Stepwise substitutions in a nanobody against a betaproteobacterial signal-transduction protein

The site considered here sets a mixed chemical problem. A short strand offers nonpolar and threonine side chains together with exposed backbone, while the flanking helices and loops carry both positive and negative charges. A binder has to cover the nonpolar patch, satisfy the polar backbone and place its own charges opposite the right partners. The target is a signal-transduction protein from Betaproteobacteria, and the sequence shown may be one domain of it. The binder is a nanobody, a single antibody domain that makes contact mainly through its loops (CDRs). Nothing here has been measured: structures and outcomes alike are computed.

Target sequence: MNTKLVSGIDATTRSRLVTVGVDTLLVEVAKLLSDTQISLVVVCDPNGAMVGIITKTNIVQQIGHCRGTGCTRAAAELMVRDVTYCRPSDRLPDVLSMMAKRGFVHIPVVDDHSKPLGVVNARDALRALFAEEEYEESLLRDYVMGIGYR

Starting binder sequence: QVQLQESGGGLVQAGGSLRLSCAASEHTSSINNMGWFRQAPGKEREFVAAILLNVNYPYYADSVKGRFTISRDNAKRTQYLQMSSLKPEDTAVYYCAAQLFNIYSRSVSNYDYWGQGTQVTVSS

Backbone model:
Amino acid sequence: MNTKLVSGIDATTRSRLVTVGVDTLLVEVAKLLSDTQISLVVVCDPNGAMVGIITKTNIVQQIGHCRGTGCTRAAAELMVRDVTYCRPSDRLPDVLSMMAKRGFVHIPVVDDHSKPLGVVNARDALRALFAEEEYEESLLRDYVMGIGYR
Amino acid sequence: QVQLQESGGGLVQAGGSLRLSCAASEHTSSINNMGWFRQAPGKEREFVAAILLNVNYPYYADSVKGRFTISRDNAKRTQYLQMSSLKPEDTAVYYCAAQLFNIYSRSVSNYDYWGQGTQVTVSS
Repeated sequence: MNTKLVSGIDATTRSRLVTVGVDTLLVEVAKLLSDTQISLVVVCDPNGAMVGIITKTNIVQQIGHCRGTGCTRAAAELMVRDVTYCRPSDRLPDVLSMMAKRGFVHIPVVDDHSKPLGVVNARDALRALFAEEEYEESLLRDYVMGIGYR
Repeated sequence: QVQLQESGGGLVQAGGSLRLSCAASEHTSSINNMGWFRQAPGKEREFVAAILLNVNYPYYADSVKGRFTISRDNAKRTQYLQMSSLKPEDTAVYYCAAQLFNIYSRSVSNYDYWGQGTQVTVSS
């Protein structure tokens, strides 16, 4: 199909990146997620490497188990540690296919040193692939209509 | 290198207001998060306020919440701290700071670039 890479949407994936430290309080993470349009925060160690993620769903699931009180603990206590991620060099269609198969709406982008670079959202990936197709159709349409013969 | 310049400090009576400004050099990326810290005599530098630029999310130390407002003019690469209902306890040197790597943090160790500071004195 095409070879669009995750790095091809860096501006979009960077705009979704919010990182917190392992000692960040869960109430602060919850407020951040509730007051913004982001749905996932990346949890980093003191060296800036990703050690986990926290999503709105994760917070809701934990609140249901702790009866809504006393959930003022640190991010490290709630975070998902077995994180599915992608890299800038990964092919965007492959990442989207994997996300659909495993039911992920968003996953982090990390470099070779586990430093977070962004967050891929399935909708943005899909829009980027559709925009690529529309652009290619537009160029082909112009060529057929004689615009490319100049 | 990022260069930061604070202005707007001074002497003010308790209950009064001041607005601090922090201008970043032309070499500062418009995506670097900036914040404010303060240091009273004999005390450690403490977090005051910061903003996550990509999501326009301000956050504050508990001691200033509701009284201080942080804002950013991205076109001018200038950050502002509007301080209201000032108390003698707010007396300190106020520092503008910026992050090389953006992170939600209240820790001095996560800020890499610092201004020279501006004195704020609140008289009783």

Residues are numbered sequentially along each chain, not by an antibody scheme. In the starting model, binder CDR2 supplies N54, whose side chain hydrogen-bonds to the backbone of target S15 and L17; V55, which packs against target V18 and T36; and Y57, which lies against target K31, L32, D35 and T36. Binder CDR3 supplies N102, I103, Y104 and R106, which meet target T19, V20, T24, E28 and L32. Each step below is compared with the running best, which at first is this starting design.

Step 1. The substitutions are I103T/R106Y, both in CDR3. I103 packs on target T19 and V20, and R106 forms a salt bridge with target E28. Carrying I103T/R106Y, the binder is predicted to bind worse than the running best, which stays unchanged. T103 hydrogen-bonds to T19 and touches it but no longer covers V20, and Y106 keeps only a hydrogen bond to E28. Binder N102 also loses its backbone hydrogen bond to T19, and Y104 its contact with L32. A likely reason is that tyrosine lacks the positive charge that pairs with E28.

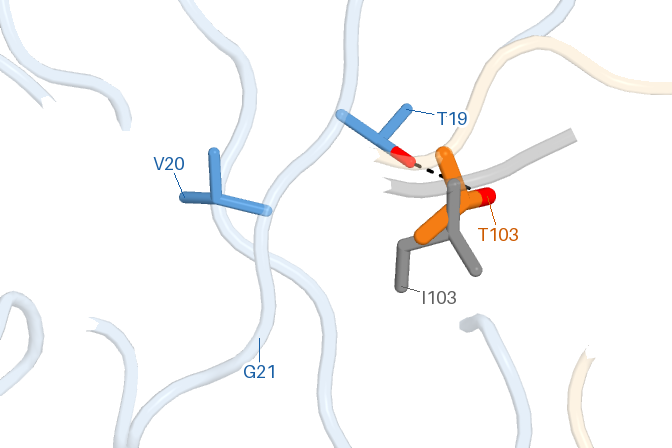
Close-up of I103T near target T19, V20 and G21, with the old side chain in gray, the new one in orange and the target's residues in blue. Throughout, dashed lines are the polar contacts of just the one model drawn; a bond that most other predictions lack is treated as absent in the text.

Step 2. The substitutions are L52V/N54R in CDR2. L52 makes only slight contact with target V18 and L32, whereas the side chain of N54 hydrogen-bonds to the backbone of S15 and L17. When L52V/N54R is introduced into the running best, predicted binding to the target declines sharply, and the pair is not carried forward. The model does not settle on a definite placement, so the new contacts cannot be read. Arginine is much larger than asparagine and may not fit the same polar role.

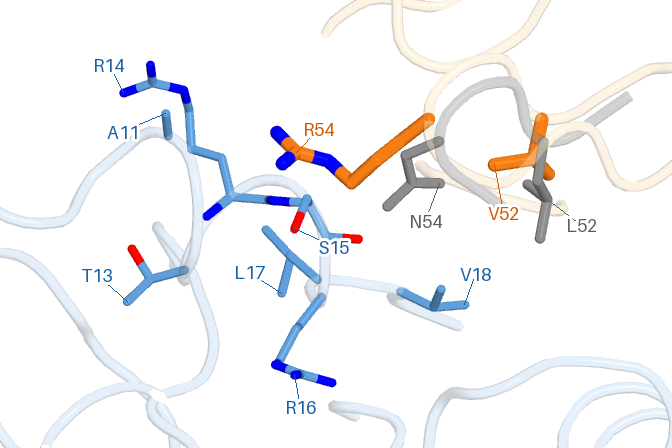
Close-up of L52V and N54R, laid onto the earlier design's pose, near target residues including S15, R16, L17 and V18.

Step 3. The substitutions are N54E/Y57F in CDR2. N54 holds the backbone of target S15 and L17, and Y57 packs on K31, L32, D35 and T36. The sequence containing N54E/Y57F is predicted to bind the target more loosely, and the running best is kept. F57 retains all four of the tyrosine's packing contacts. E54 merely packs on S15, and N102 gains contact with V18 while losing its backbone hydrogen bond to T19. The loss of N54's hydrogen bonds probably contributes, though the two substitutions are not separated.

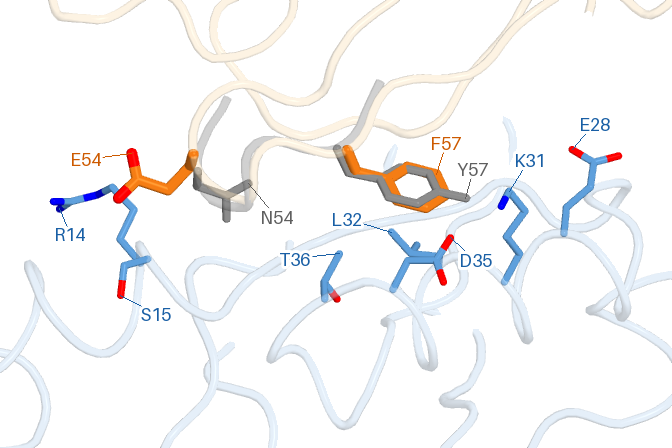
Close-up of N54E and Y57F near target S15, K31, L32, D35 and T36.

Step 4. The substitutions are N54Y in CDR2 and Y104F in CDR3. N54 makes the same two backbone contacts as before. Y104 shares backbone hydrogen bonding with target T19, packs on V20, T24, E28 and L32, and hydrogen-bonds to E28. Should N54Y/Y104F be adopted, the model expects the target to be held more weakly, so the running best does not change. Y54 only packs on S15. F104 keeps the packing and the backbone pairing but not the hydrogen bond to E28, and N102 loses its own to T19. The likely cost is polar: both new side chains give up hydrogen bonds.

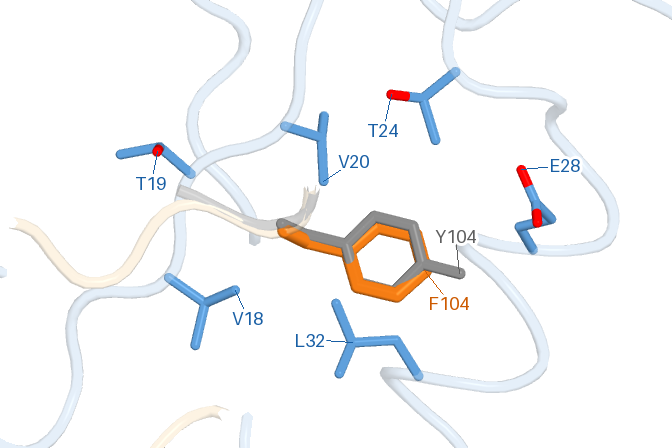
Close-up of Y104F near target V18, T19, V20, T24, E28 and L32.

Step 5. The substitutions are I103K/Y104R in CDR3. I103 covers target T19 and V20, and Y104 packs on V20, T24, E28 and L32 besides hydrogen-bonding to T19 and E28. Seemingly, the predicted affinity of the I103K/Y104R variant for the target, compared with that of the running best, is far lower, and the variant is set aside. No reliable placement emerges, so its contacts remain unknown. Replacing the aromatic ring at 104 with a flexible charged chain plausibly removes much of the packing.

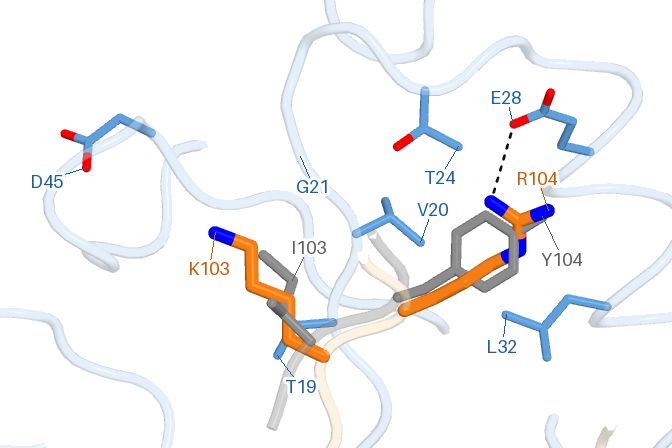
Close-up of I103K and Y104R near target residues including T19, V20, T24, E28 and D45.

Step 6. The substitutions are Y57D in CDR2 and I103F in CDR3. Y57 packs on target K31, L32, D35 and T36, and I103 on T19 and V20. Carrying Y57D/I103F, the binder is predicted to bind much worse than the running best, which stands. The modelled interface is too uncertain to list new contacts. Aspartate is small and charged, and probably cannot replace the broad packing of the tyrosine ring; what the phenylalanine does at 103 is not isolated.

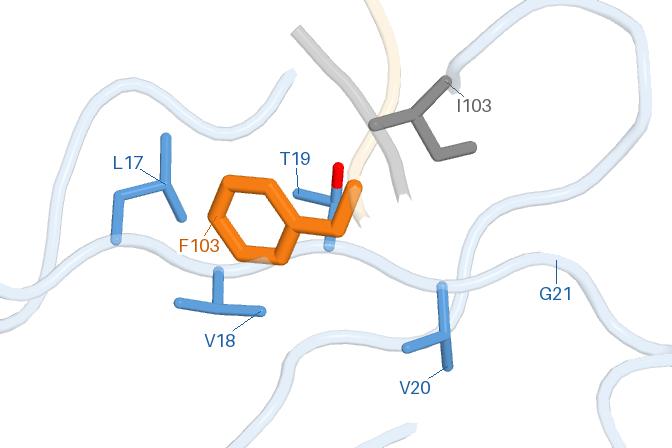
Close-up of I103F, laid onto the earlier design's pose, near target L17, V18, T19, V20 and G21.

Step 7. The substitutions are V55A/Y57R in CDR2. V55 packs on target V18 and T36, and Y57 on K31, L32, D35 and T36. When V55A/Y57R is introduced into the running best, predicted binding to the target declines by a large margin, and the earlier sequence is retained. Again the model gives no dependable position for the new side chains. The shared theme is lost nonpolar surface, since alanine is smaller than valine and arginine has no aromatic ring.

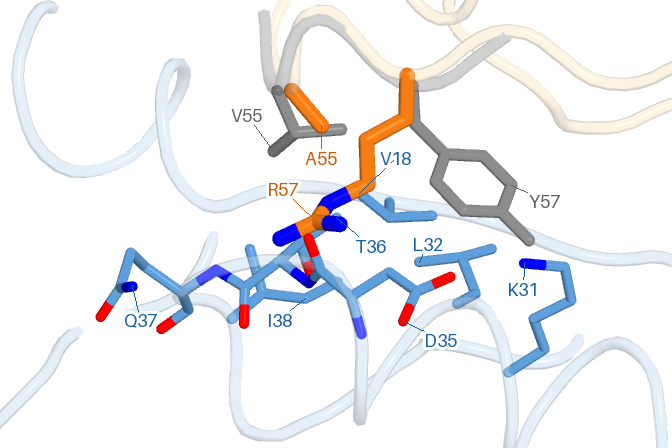
Close-up of V55A and Y57R, laid onto the earlier design's pose, near target residues including V18, K31, L32, D35 and T36.

Step 8. The substitutions are Y57L in CDR2 and R106S in CDR3. Y57 packs on the same four target residues, and R106 forms its salt bridge with target E28. The sequence containing Y57L/R106S is predicted to bind the target far more loosely, and it is not carried forward. The arrangement at the interface is left unresolved. Leucine is nonpolar but lacks the ring, and serine lacks the charge; either loss could matter, and this step cannot divide the blame.

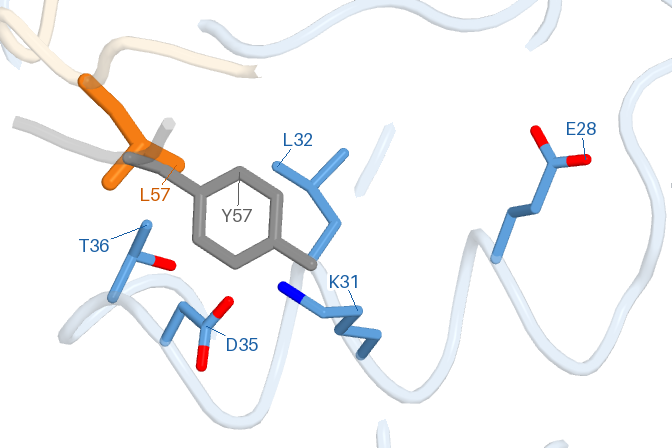
Close-up of Y57L near target E28, K31, L32, D35 and T36.

Step 9. The substitutions are N102S/R106N in CDR3. The backbone of N102 hydrogen-bonds to target T19, and R106 forms the salt bridge with E28. Should N102S/R106N be adopted, the target is expected to be held about equally tightly, and the running best remains in place. S102 packs on V18, hydrogen-bonds through its side chain to the backbone of L17, and pairs backbone to backbone with T19. N106 has no lasting contact with the target. The new contacts at 102 may offset the lost salt bridge.

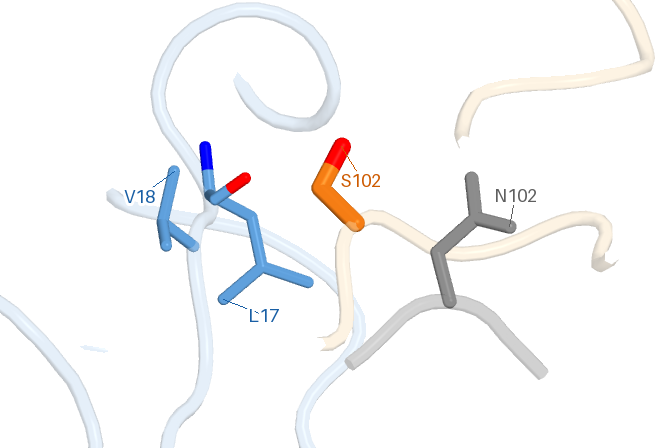
Close-up of N102S near target L17 and V18.

Step 10. The substitutions are N54Y/V55H in CDR2. N54 hydrogen-bonds to the backbone of target S15 and L17, and V55 packs on V18 and T36. Seemingly, the predicted affinity of the N54Y/V55H variant for the target, compared with that of the running best, is far lower, so the running best is kept. Yet Y54 packs on S15 and R16, while H55 hydrogen-bonds to the backbone of both and packs on R16, V18, T36 and I38. Binder F101 reaches target R14 and L117, and the N102 side chain bonds to the backbone of S15 as its own backbone bond to T19 disappears. These mostly richer contacts do not explain the result.

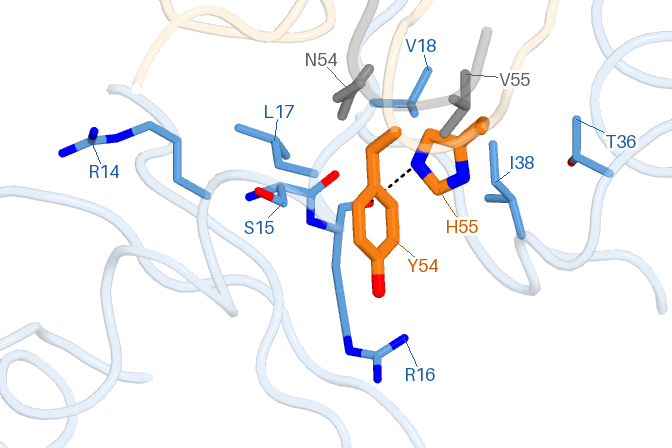
Close-up of N54Y and V55H near target residues including S15, R16, V18, T36 and I38.

Step 11. The substitutions are I103R/S107K in CDR3. I103 packs on target T19 and V20, and S107 has no steady contact with the target. Carrying I103R/S107K, the binder is predicted to bind better than the running best, and this sequence becomes the new running best. K107 forms a salt bridge with target D23, while R103 only grazes T19, G21, C44 and D45. N102 loses its backbone hydrogen bond to T19. The pairing of opposite charges at K107 and D23 is the likeliest source of the gain, though I103R is not tested apart from it.

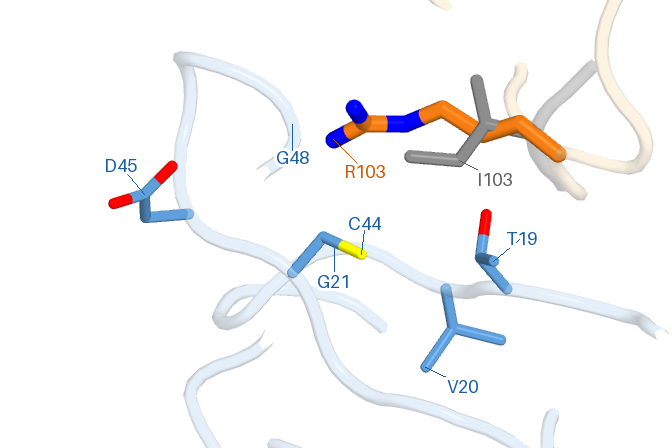
Close-up of I103R near target residues including T19, V20, G21, C44 and D45.

Step 12. The substitutions are N32K in CDR1 and R106K in CDR3. N32 has no steady contact with the target, and R106 forms the salt bridge with target E28. When N32K/R106K is introduced into the running best, predicted binding to the target improves, and both substitutions are carried forward. K106 preserves the salt bridge, K32 still touches nothing steadily, and binder V55 now also packs on I38. Lysine keeps the positive charge that suits E28, but the contacts do not show clearly where the gain arises.

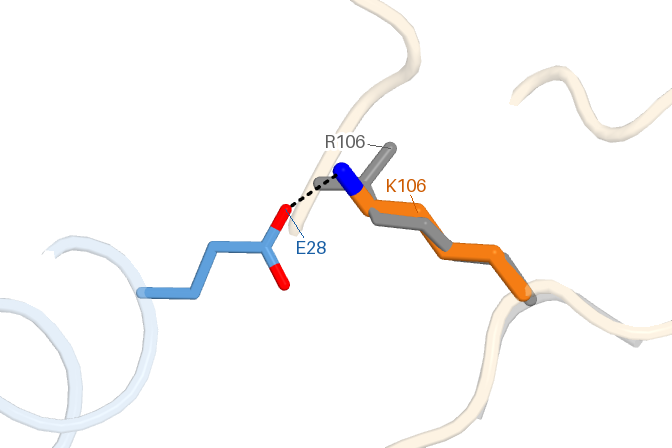
Close-up of R106K near target E28.

Step 13. The substitutions are R103N/Y104P in CDR3. R103, introduced in step 11, has only marginal contact with target T19. Y104 pairs with T19 through its backbone and packs on V20, T24, E28 and L32. The sequence containing R103N/Y104P is predicted to bind the target far more loosely, and the running best is unchanged. Its contacts cannot be assigned with confidence. Proline has no aromatic ring, so the packing made by Y104 is probably lost.

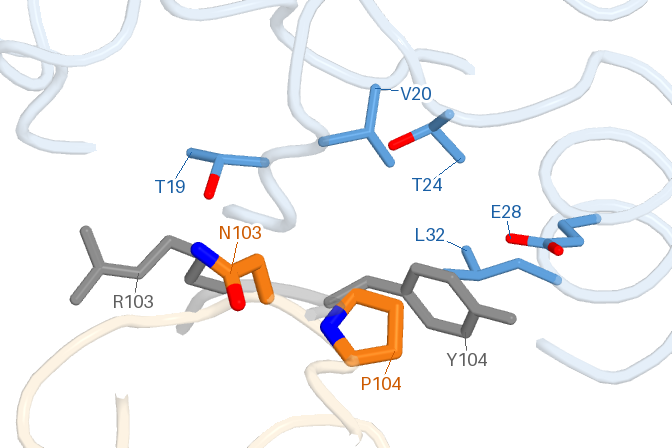
Close-up of R103N and Y104P near target T19, V20, T24, E28 and L32.

Step 14. The substitutions are R103L/S109E in CDR3. R103 lightly touches target T19, and S109 makes no steady contact. Should R103L/S109E be adopted, the target is expected to be held much more weakly, and the running best stays as it is. The model offers no trustworthy contacts for either new residue. Since the replaced side chains do little at the interface, the contacts give no explanation.

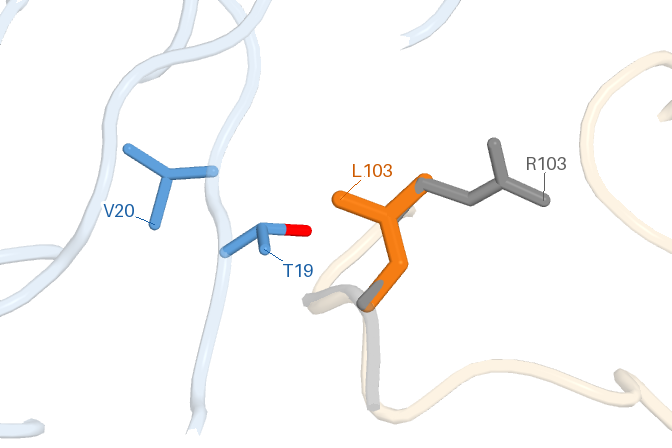
Close-up of R103L, laid onto the earlier design's pose, near target T19 and V20.

Step 15. The substitutions are M34V in CDR1 and N102F in CDR3. M34 does not contact the target steadily. In the running best, the N102 side chain hydrogen-bonds to the backbone of target R14 and packs on L17, and its backbone pairs with that of T19. Seemingly, the predicted affinity of the M34V/N102F variant for the target, compared with that of the running best, is lower, and neither substitution is kept. F102 packs on R14 and L17 and retains its backbone bonding to T19. N54 shifts a hydrogen bond from the backbone of S15 to that of R14, and V55 leaves I38. Phenylalanine's side chain cannot replace the asparagine's hydrogen bond, which may explain part of the loss.

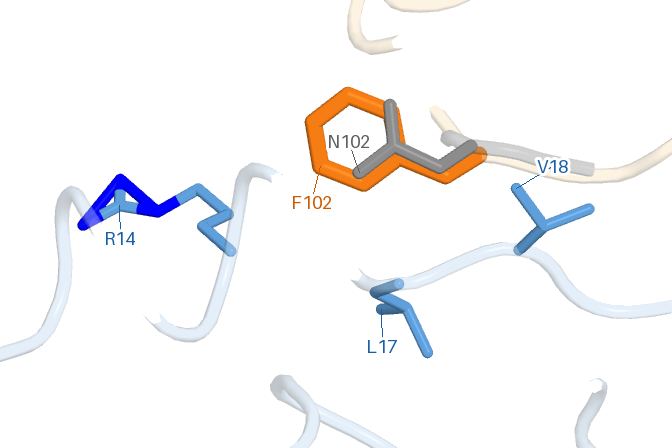
Close-up of N102F near target R14, L17 and V18.

Step 16. The substitutions are N102F/R103L in CDR3. N102 bonds to the backbone of target R14 and T19 and packs on L17, while R103 barely meets T19. Carrying N102F/R103L, the binder is predicted to bind much worse than the running best, which is retained. F102 makes the same contacts as in step 15, L103 packs on T19 and V20, and N54 gains a hydrogen bond to the backbone of R14. The added nonpolar packing does not account for so large a drop.

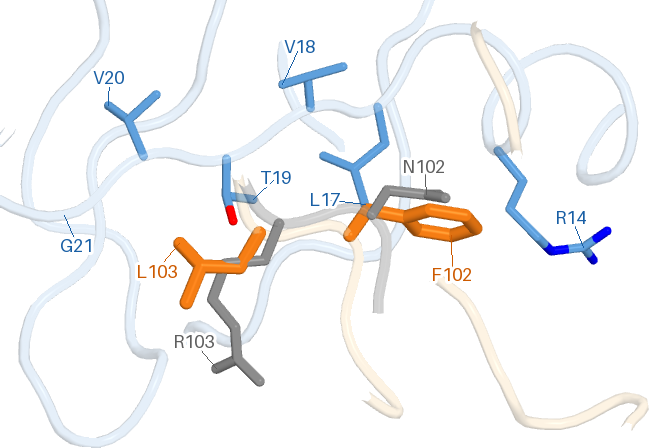
Close-up of N102F and R103L near target residues including R14, L17, V18, T19 and V20.

Step 17. The substitutions are F101T/S109E in CDR3. Neither F101 nor S109 has a steady contact with the target. When F101T/S109E is introduced into the running best, predicted binding to the target improves, and the pair is carried forward. T101 and E109 likewise make no steady contact. Elsewhere, N54 adds packing on S15, and V55 loses its contact with I38. These small shifts do not explain the gain.

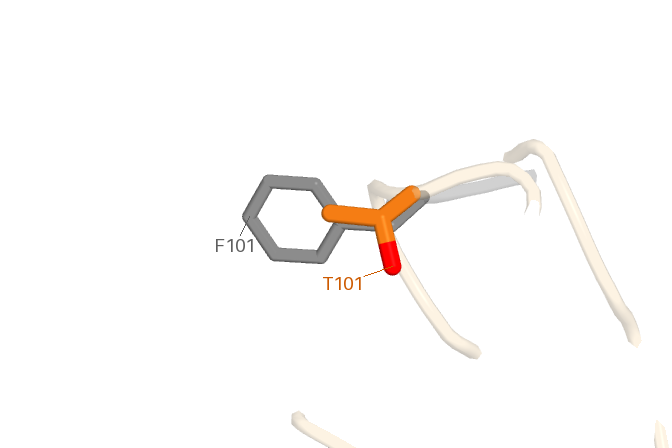
Close-up of F101T, with no target residue close enough to be drawn.

The sequence from step 17 is the overall best, and it is predicted to bind far better than the starting design. It combines N32K, F101T, I103R, R106K, S107K and S109E.

Final binder sequence: QVQLQESGGGLVQAGGSLRLSCAASEHTSSIKNMGWFRQAPGKEREFVAAILLNVNYPYYADSVKGRFTISRDNAKRTQYLQMSSLKPEDTAVYYCAAQLTNRYSKKVENYDYWGQGTQVTVSS

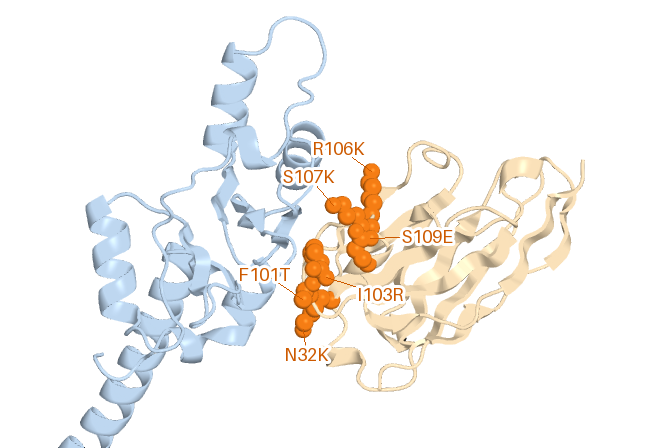
The whole final complex, with the target in pale blue, the binder in pale orange and the side chains that differ from the start as orange spheres.

What this target wants, as far as the predictions show, is a CDR2 that stays largely as it began and a CDR3 with well-placed positive charge. At position 54 they favor asparagine, a compact polar side chain that reaches the backbone of target S15 and L17; arginine, glutamate and tyrosine all appear in weaker variants, always beside another substitution. At 55 they favor valine against V18 and T36, although alanine and histidine are tried only in pairs. At 57 they favor an aromatic ring over K31, L32, D35 and T36. Phenylalanine preserves that packing in a variant that is merely worse, whereas aspartate, arginine and leucine accompany large losses.

In CDR3, the predictions favor tyrosine at 104, which combines packing with hydrogen bonds to T19 and E28. Asparagine suits 102; serine is tolerated in one pair, while phenylalanine appears only in weaker variants. Lysine at 106 faces E28 and lysine at 107 faces D23, so positive charge fits both places. The salt bridge at 106 is not strictly required, however, because asparagine there, paired with N102S, leaves predicted binding about the same.

Position 103 calls for caution. Arginine belongs to the best sequence despite slight contact, and more nonpolar packing there does not ensure a better prediction. The benefits of N32K, F101T and S109E also lack a contact-based explanation, and S109E appears in both a much weaker variant and the best one. The predictions therefore favor keeping the CDR2 contacts and Y104, placing positive charge opposite E28 and D23, and avoiding the assumption that more contacts mean tighter binding.